# Designing a minibinder for an archaeal AsnC/Lrp domain

The target is an archaeal transcription regulator containing an AsnC/Lrp ligand binding domain.

Target sequence: MEEKDKKEYEEVISSYYGDEQVAALVTFKIDTKGSDSVARRIASSEHIEDVFLVTGDTDIIAKARFPSYAALKKFIVDDVADIDGVKETKTFMVVTTFKERGKIREEEEEPKK

Starting binder: SIKEKAEEIQREPKEVNSNLSVEIEVDEDGKITFVEMRIIKKGVNKKDREDAFLLFMLAFYLLRNQ

Computed backbone of the complex, before any changes:
């Protein structure tokens, strides 16, 4: 991807998120399985709404809600790198939330193209 | 252009290396159905993370607007 094209793409994406918060799920593989300290460090991050230690192929699952492209970028690109004990992350963007915290989310229409 | 990049992604949707990947899958109609970003912290510099993040977000944008 060429440098001049990156600016164009970021402007389009940033404009798209100007009106809407974006939810993401982030999974973490950590150096020490079951580490409460790593989970508590992740939970201290500003835009993280939920953090769970889980059993399975990943160690921690967090739900986050970001107010902007810049906030999401900062977390994924920068903040995670400063969390000791994290080996790997995977990020899943939430397309639609149907129910959250026990409440059915009534539709907000997606922005028209 | 974004339109040209969108067509490229839909045609060849996957960029992968051992420590940093953006995985993109498309269905038979060319519609993006899967977008995932994976970062292994070891051996990945900030510029590469930024580039992958931009590709990831571009693919997600296309998914939302197709």
């Amino acid at each position: 991807m060429e440098e001049k094209d990156k600016k164009e793409y970021e402007e389009v994406i940033s404009s798209y998120y100007g009106d809407e918060q974006v939810a993401a799920l982030v999974t973490f593989k950590i150096d020490t399985k079951g580490s409460d300290s790593v989970a508590r460090r992740i939970a201290s991050s500003e835009h993280i709404e939920d953090v769970f230690l889980v059993t399975g192929d990943t160690d921690i699952i967090a739900k986050a809600r970001f107010p902007s492209y810049a906030a999401l970028k900062k977390f994924i690109v920068d903040d995670v790198a400063d969390i000791d004990g994290v080996k790997e992350t995977k990020t899943f963007m939430v397309v639609t939330t149907f129910k959250e915290r026990g409440k059915i989310r009534e539709e907000e229409e997606e922005p028209k193209k | 252009s974004i339109k040209e990049k969108a067509e490229e992604i839909q045609r060849e949707p996957k960029e992968v290396n051992s420590n940093l990947s953006v995985e993109i899958e498309v269905d038979e109609d060319g519609k993006i159905t899967f977008v995932e970003m994976r970062i292994i912290k070891k051996g990945v510099n900030k510029k590469d993370r930024e580039d992958a993040f931009l590709l990831f977000m571009l693919a997600f944008y296309l998914l939302r607007n197709q």

All structures and outcomes here are computed predictions, not measurements.

## The second helix and the paired strand

Q: In the binder's second helix, R49 hydrogen-bonds to the backbone of target V77, and R64 grazes target Y16, E20, V95 and E110. What do R49Y and R64W do?

A: The pair is predicted to be very harmful, and no reliable complex emerges. Bulky rings may suit these sites less than flexible, charged arginines.

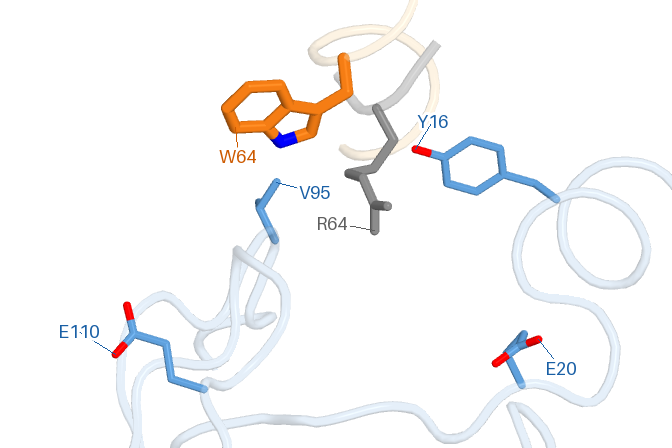
R64W beside target Y16, E20, V95 and E110, with the old side chain gray, the new one orange and target residues blue. Dashes in these pictures mark polar contacts in a single prediction; the text counts only contacts that most of the models share.

Q: E36, on the binder's second strand, lies against target K90 and F92. How does E36D fare with R49M and R64N?

A: Computed binding goes down. D36 forms a salt bridge with target K90, and N64 hydrogen-bonds to target Y17. However, D36 leaves target F92, M49 lacks arginine's hydrogen bond, and binder M37 and F53 lose target I76. These losses may outweigh the gains.

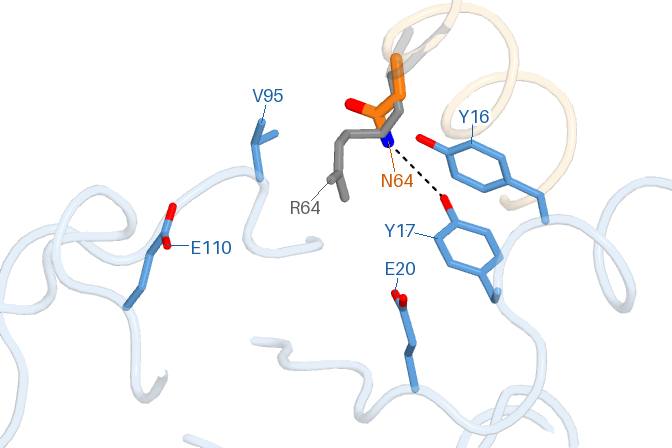
R64N near target Y16, Y17 and E20.

Q: Binder M37 pairs backbones with target T91 and touches target I76, while helix residue Y61 rests on target V12 and Y16. What follows from M37L and Y61F?

A: The changes are computed to be favorable, making this the best design so far. L37 keeps the pairing without touching target I76, and F61 keeps tyrosine's partners. The contacts offer no clear explanation.

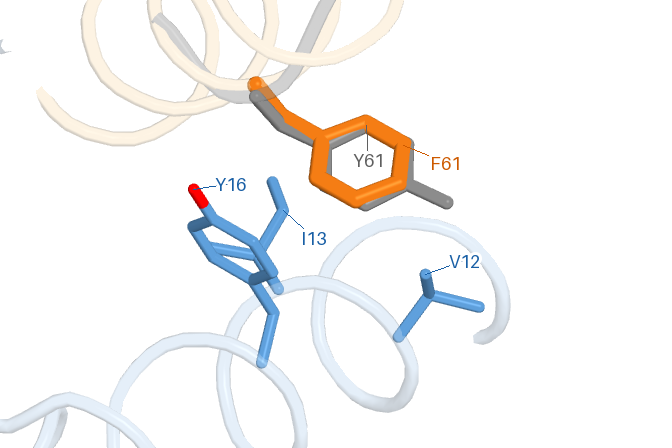
Y61F among target V12, I13 and Y16.

Q: Binder L37 pairs with target T91, and helix residue L55 has no lasting target contact. What about L37A with L55F?

A: This candidate is much less likely to bind, by the model. A37 only brushes the target strand, and F55 gains no steady partner. Alanine may support the binder's strand too poorly to hold the pairing.

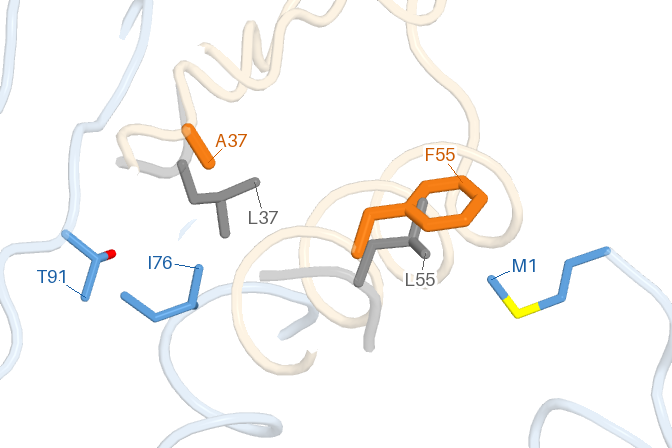
L37A and L55F with target M1, I76 and T91.

## The nonpolar face

Q: In the binder's second helix, L54 touches target K6 and E10, and M57 nestles among target I13, Y69, L72 and M93. How do L54V and M57W fare?

A: They are predicted to be harmful, although V54 adds target M1 and Y9, and W57 adds target Y17 and V22. More contact need not mean a better fit: tryptophan may crowd the pocket, and valine favors helices less than leucine.

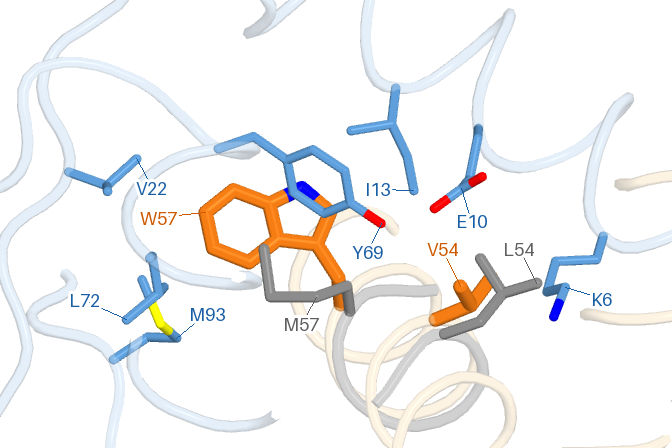
M57W and L54V with target K6, E10, I13, Y69, L72 and M93.

Q: I9, in the binder's first helix, has no steady target partner. Binder F56 covers target T91 and M93, and binder L58 meets target Y9 and I13. What do I9V, F56M and L58S do?

A: Computed binding goes up, and all three are carried forward. V9 reaches target M1 and Y9, M56 keeps the same partners, and S58 hydrogen-bonds to target Y9. That bond may help, though no change is tested alone.

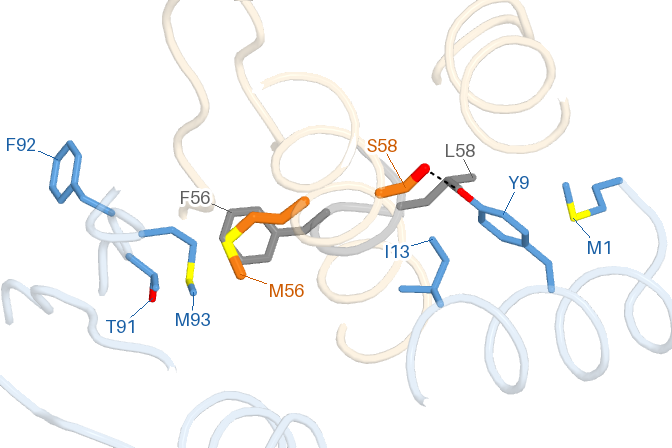
F56M and L58S near target Y9, I13, T91 and M93.

Q: Binder P13, in the first helix, makes no lasting target contact, and binder L37 pairs with target T91. What happens with P13A and L37M?

A: The pair is predicted to be helpful and becomes the best design so far. M37 adds packing against target T91, while A13 still has no steady partner. Replacing proline may steady the binder's helix.

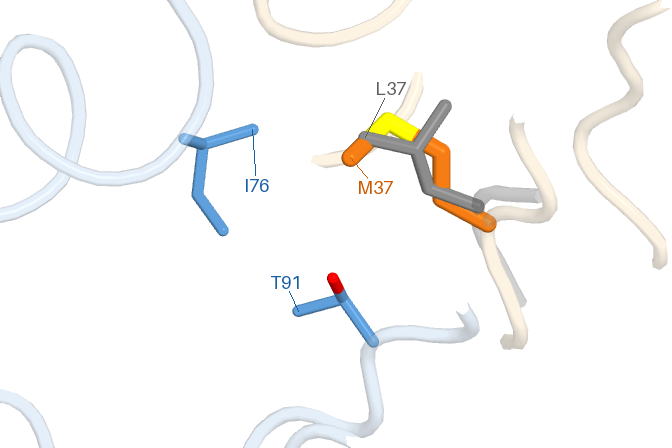
L37M beside target I76 and T91.

Q: Helix residue F53 of the binder sits among target Y69, L72, K73, I76 and V77. Binder F61 touches target I13 and Y16, with a backbone hydrogen bond to target Y17. How do F53W and F61W compare?

A: They are computed to be unfavorable. W53 loses target I76 and V77, and W61 shifts to target V12 and Y17 without the hydrogen bond. The larger rings probably seat less well.

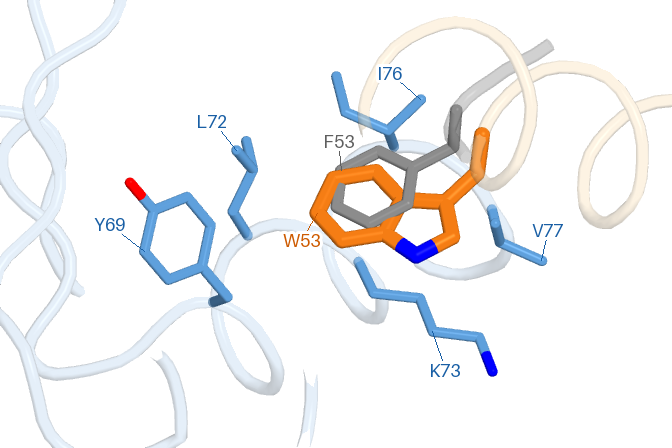
F53W among target Y69, L72, K73, I76 and V77.

Q: Binder strand residue I40 touches target E88, and helix residue E50 touches target V77. What comes of I40M and E50V together with F61L?

A: Binding is less likely, by the model. M40 and V50 keep their partners, but L61 loses target I13 and the hydrogen bond to target Y17. Position 61 may need a phenylalanine-sized ring.

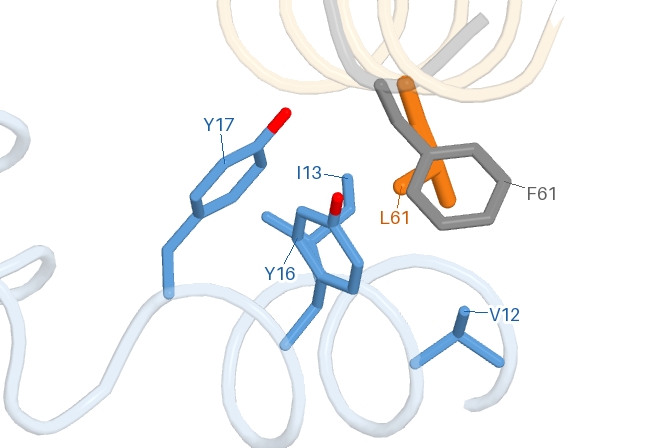
F61L near target I13, Y16 and Y17.

## The loop and the polar rim

Q: Binder loop residue K41 hydrogen-bonds to the backbones of target A81, I83 and K87, and binder M37 packs against target T91. What do K41Q and M37L do?

A: They are predicted to be harmless but no real gain, so neither is kept. Q41 loses the bonds to target A81 and I83 and settles against target V86 and K87. Both new residues preserve backbone pairing, which may matter more.

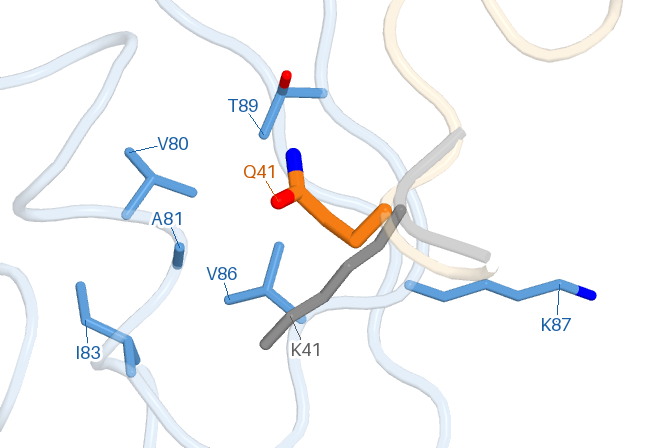
K41Q beside target A81, I83, V86 and K87.

Q: Binder E50 touches target V77, and binder M56 covers target T91 and M93. Binder R64 now lies on target Y16 and forms a salt bridge with target E20. How do E50D, M56I and R64M fare?

A: Computed binding goes down sharply. D50 pairs with target K73 but approaches the like-charged target E10, I56 has no steady partner, and M64 cannot form the salt bridge. Any of these could contribute.

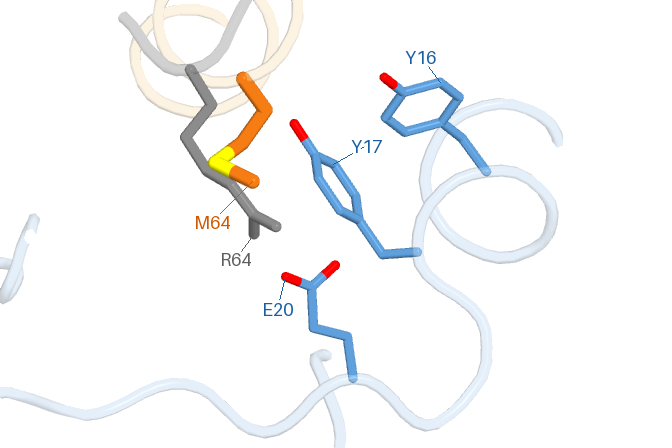
R64M near target Y16, Y17 and E20.

Q: Binder E50 borders target V77, and binder F53 fills the patch around target L72 and I76. What follows from E50L and F53D?

A: The pair is computed to be strongly unfavorable, with no dependable binding arrangement. Putting a charge in a largely nonpolar patch is the likeliest cause.

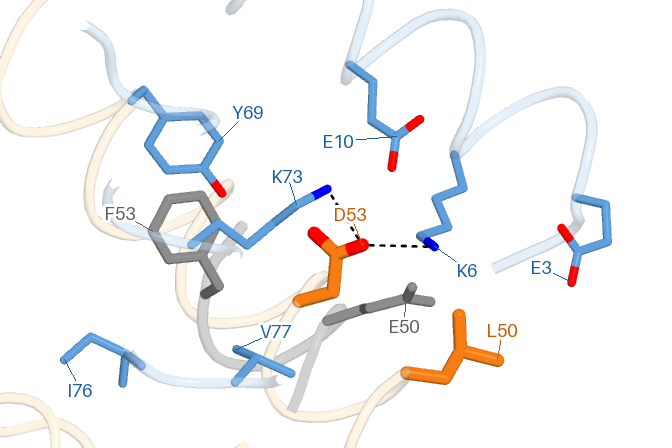
F53D and E50L with target E10, Y69, K73, I76 and V77.

Q: Binder M56 meets target T91 and M93, and binder F61 meets target I13, Y16 and Y17. What if M56F and F61Y restore the starting residues?

A: Computed binding stays about level, and the best design so far stands. F56 adds target F92, and Y61 keeps phenylalanine's contacts. Both sites appear to accept either residue.

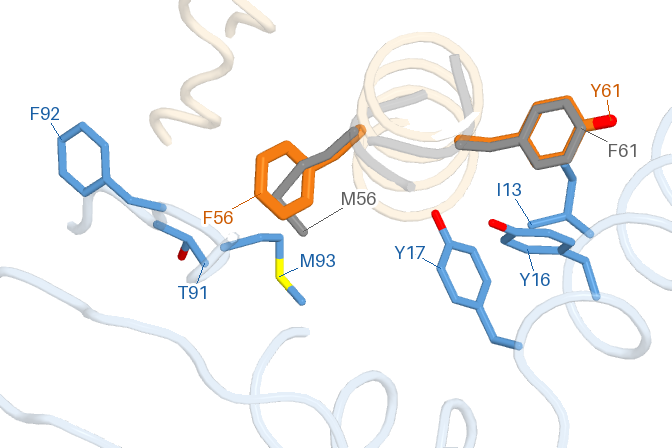
F61Y and M56F with target I13, Y16, Y17, T91, F92 and M93.

Q: Binder I39 pairs backbones with target T89, while binder R49 and R64 engage target V77 and E20, respectively. What do I39V, R49K and R64F do?

A: Together they are predicted to be very harmful. V39 and K49 retain their contacts, whereas F64 lies on target Y16 and Y17 without a salt bridge. The missing charge is a plausible cause, though binder K41 also loses target A81.

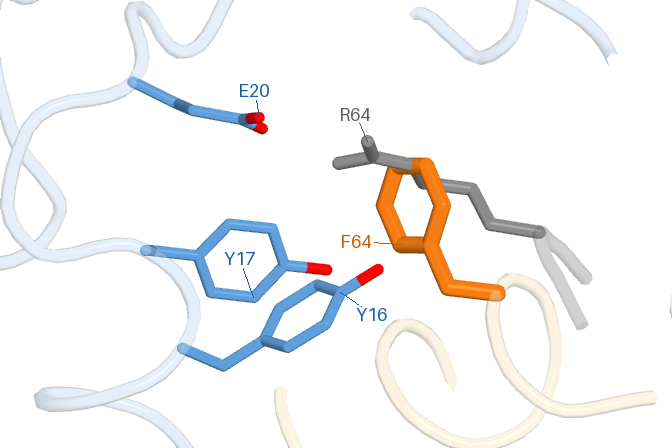
R64F beside target Y16, Y17 and E20.

Q: Binder S58 hydrogen-bonds to target Y9, binder M56 covers target T91 and M93, and binder R64 pairs with target E20. How do M56I, S58G and R64D fare?

A: By the model, this candidate is far less likely to bind. I56 again has no steady partner, and G58 and D64 only skim the target. Glycine may also loosen the helix, and aspartate cannot pair with an acidic neighbor.

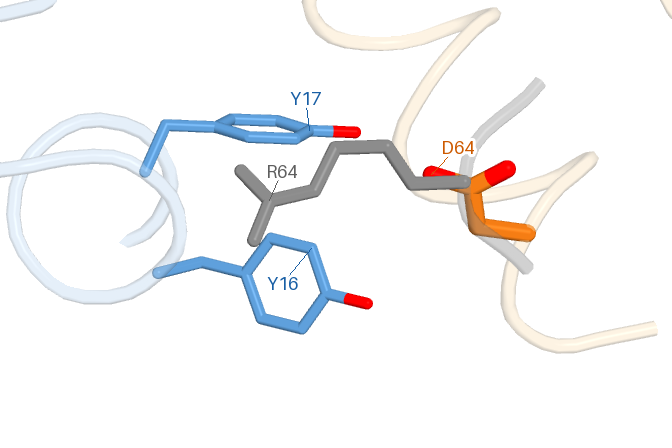
R64D near target Y16 and Y17, with the old binder overlaid on the new pose.

## The helix center and its flanks

Q: Binder strand residue R38 forms a salt bridge with target E88. Binder M57 contacts target Y17, Y69, L72 and M93, and binder F61 touches target I13, Y16 and Y17. What about R38M, M57F and F61Y?

A: Computed binding goes down. M38 loses the salt bridge, and F57 adds target I13 and V22, but both F57 and Y61 lack the backbone hydrogen bond to target Y17. Since Y61 was tolerated earlier, the other changes are likelier causes.

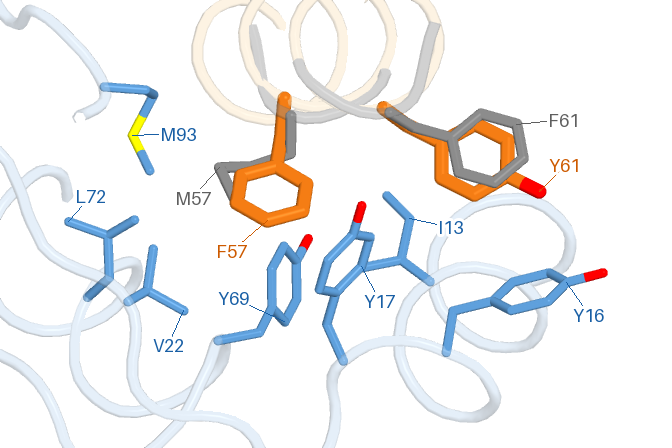
M57F and F61Y among target I13, Y16, Y17, Y69, L72 and M93.

Q: Binder F53 spans target Y69, L72, K73, I76 and V77, and binder F60 covers target Y17, M93, V94 and V95. What happens with F53M and F60M?

A: The changes are computed to be unfavorable. M53 loses target V77, and M60 keeps only target M93. A slender chain probably covers these surfaces less well than a flat ring.

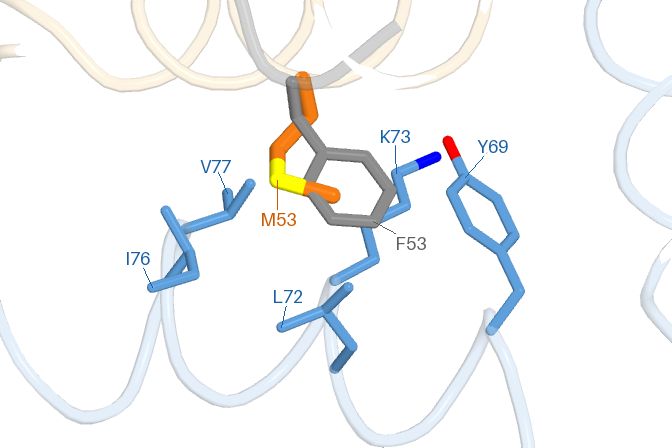
F53M among target Y69, L72, K73, I76 and V77.

Q: Binder M56 rests on target T91 and M93, binder R64 pairs with target E20, and binder N65 hydrogen-bonds to target Y16. What do M56K, R64L and N65Y do?

A: Computed binding drops steeply, and the model finds no convincing complex. Placing a charge against target M93 while removing the one beside target E20 may be responsible.

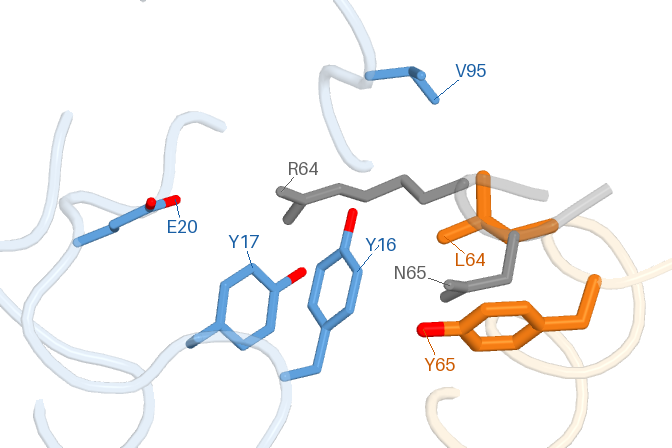
R64L and N65Y near target Y16, Y17, E20 and V95.

Q: Helix residue D51 of the binder forms a salt bridge with target K6, and binder M57 sits among target Y17, Y69, L72 and M93. How do D51P and M57Y fare?

A: They are predicted to be very harmful. P51 has no lasting contact, and Y57 gains target I13 but loses target Y17 and M93. Proline probably distorts the helix, and a ring again seems ill suited to position 57.

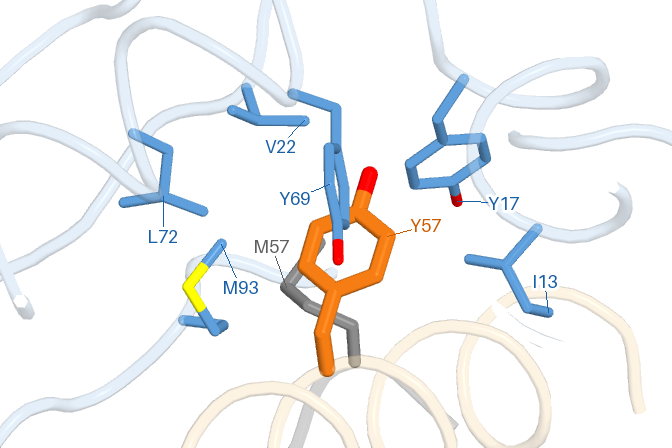
M57Y with target I13, Y17, Y69, L72 and M93.

## What this target wants

The best design overall is the candidate that introduced P13A and L37M. It differs from the start by I9V, P13A, F56M, L58S and Y61F, and is much more likely to bind, by the model.

Final binder: SIKEKAEEVQREAKEVNSNLSVEIEVDEDGKITFVEMRIIKKGVNKKDREDAFLLMMSAFFLLRNQ

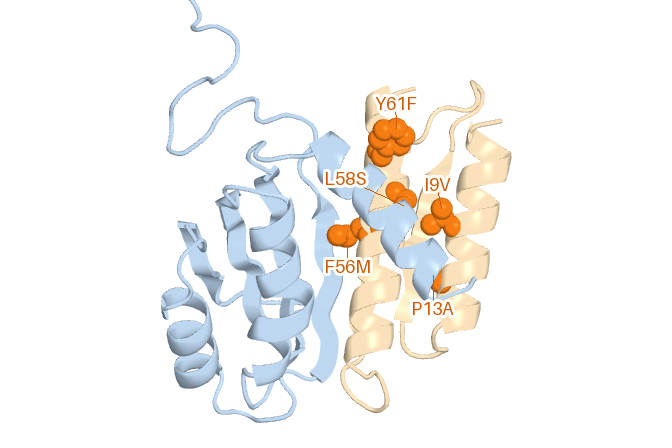
The final complex, with the target pale blue, the binder pale orange and side chains that differ from the start as orange spheres.

The predictions favor a binder that pairs backbones with target K87, T89 and T91 through positions 41, 39 and 37, with methionine or leucine at 37. Beside that strand, they favor a helix with a nonpolar face: phenylalanine at 53 and 60, flexible methionine at 57, methionine or phenylalanine at 56, and phenylalanine or tyrosine at 61.

Around the rim, the favored design matches binder R38, D51 and R64 to the opposite charges of target E88, K6 and E20. Binder R49 hydrogen-bonds to the backbone of target V77, and binder S58 to target Y9. Every candidate replacing R64 is computed to be unfavorable, though each carries other changes too.

With the same caution about combined changes, the predictions argue against rings at 57, tryptophan at 53 or 61, charges at 53 or 56, isoleucine at 56, alanine at 37, and proline or glycine within the binding helix.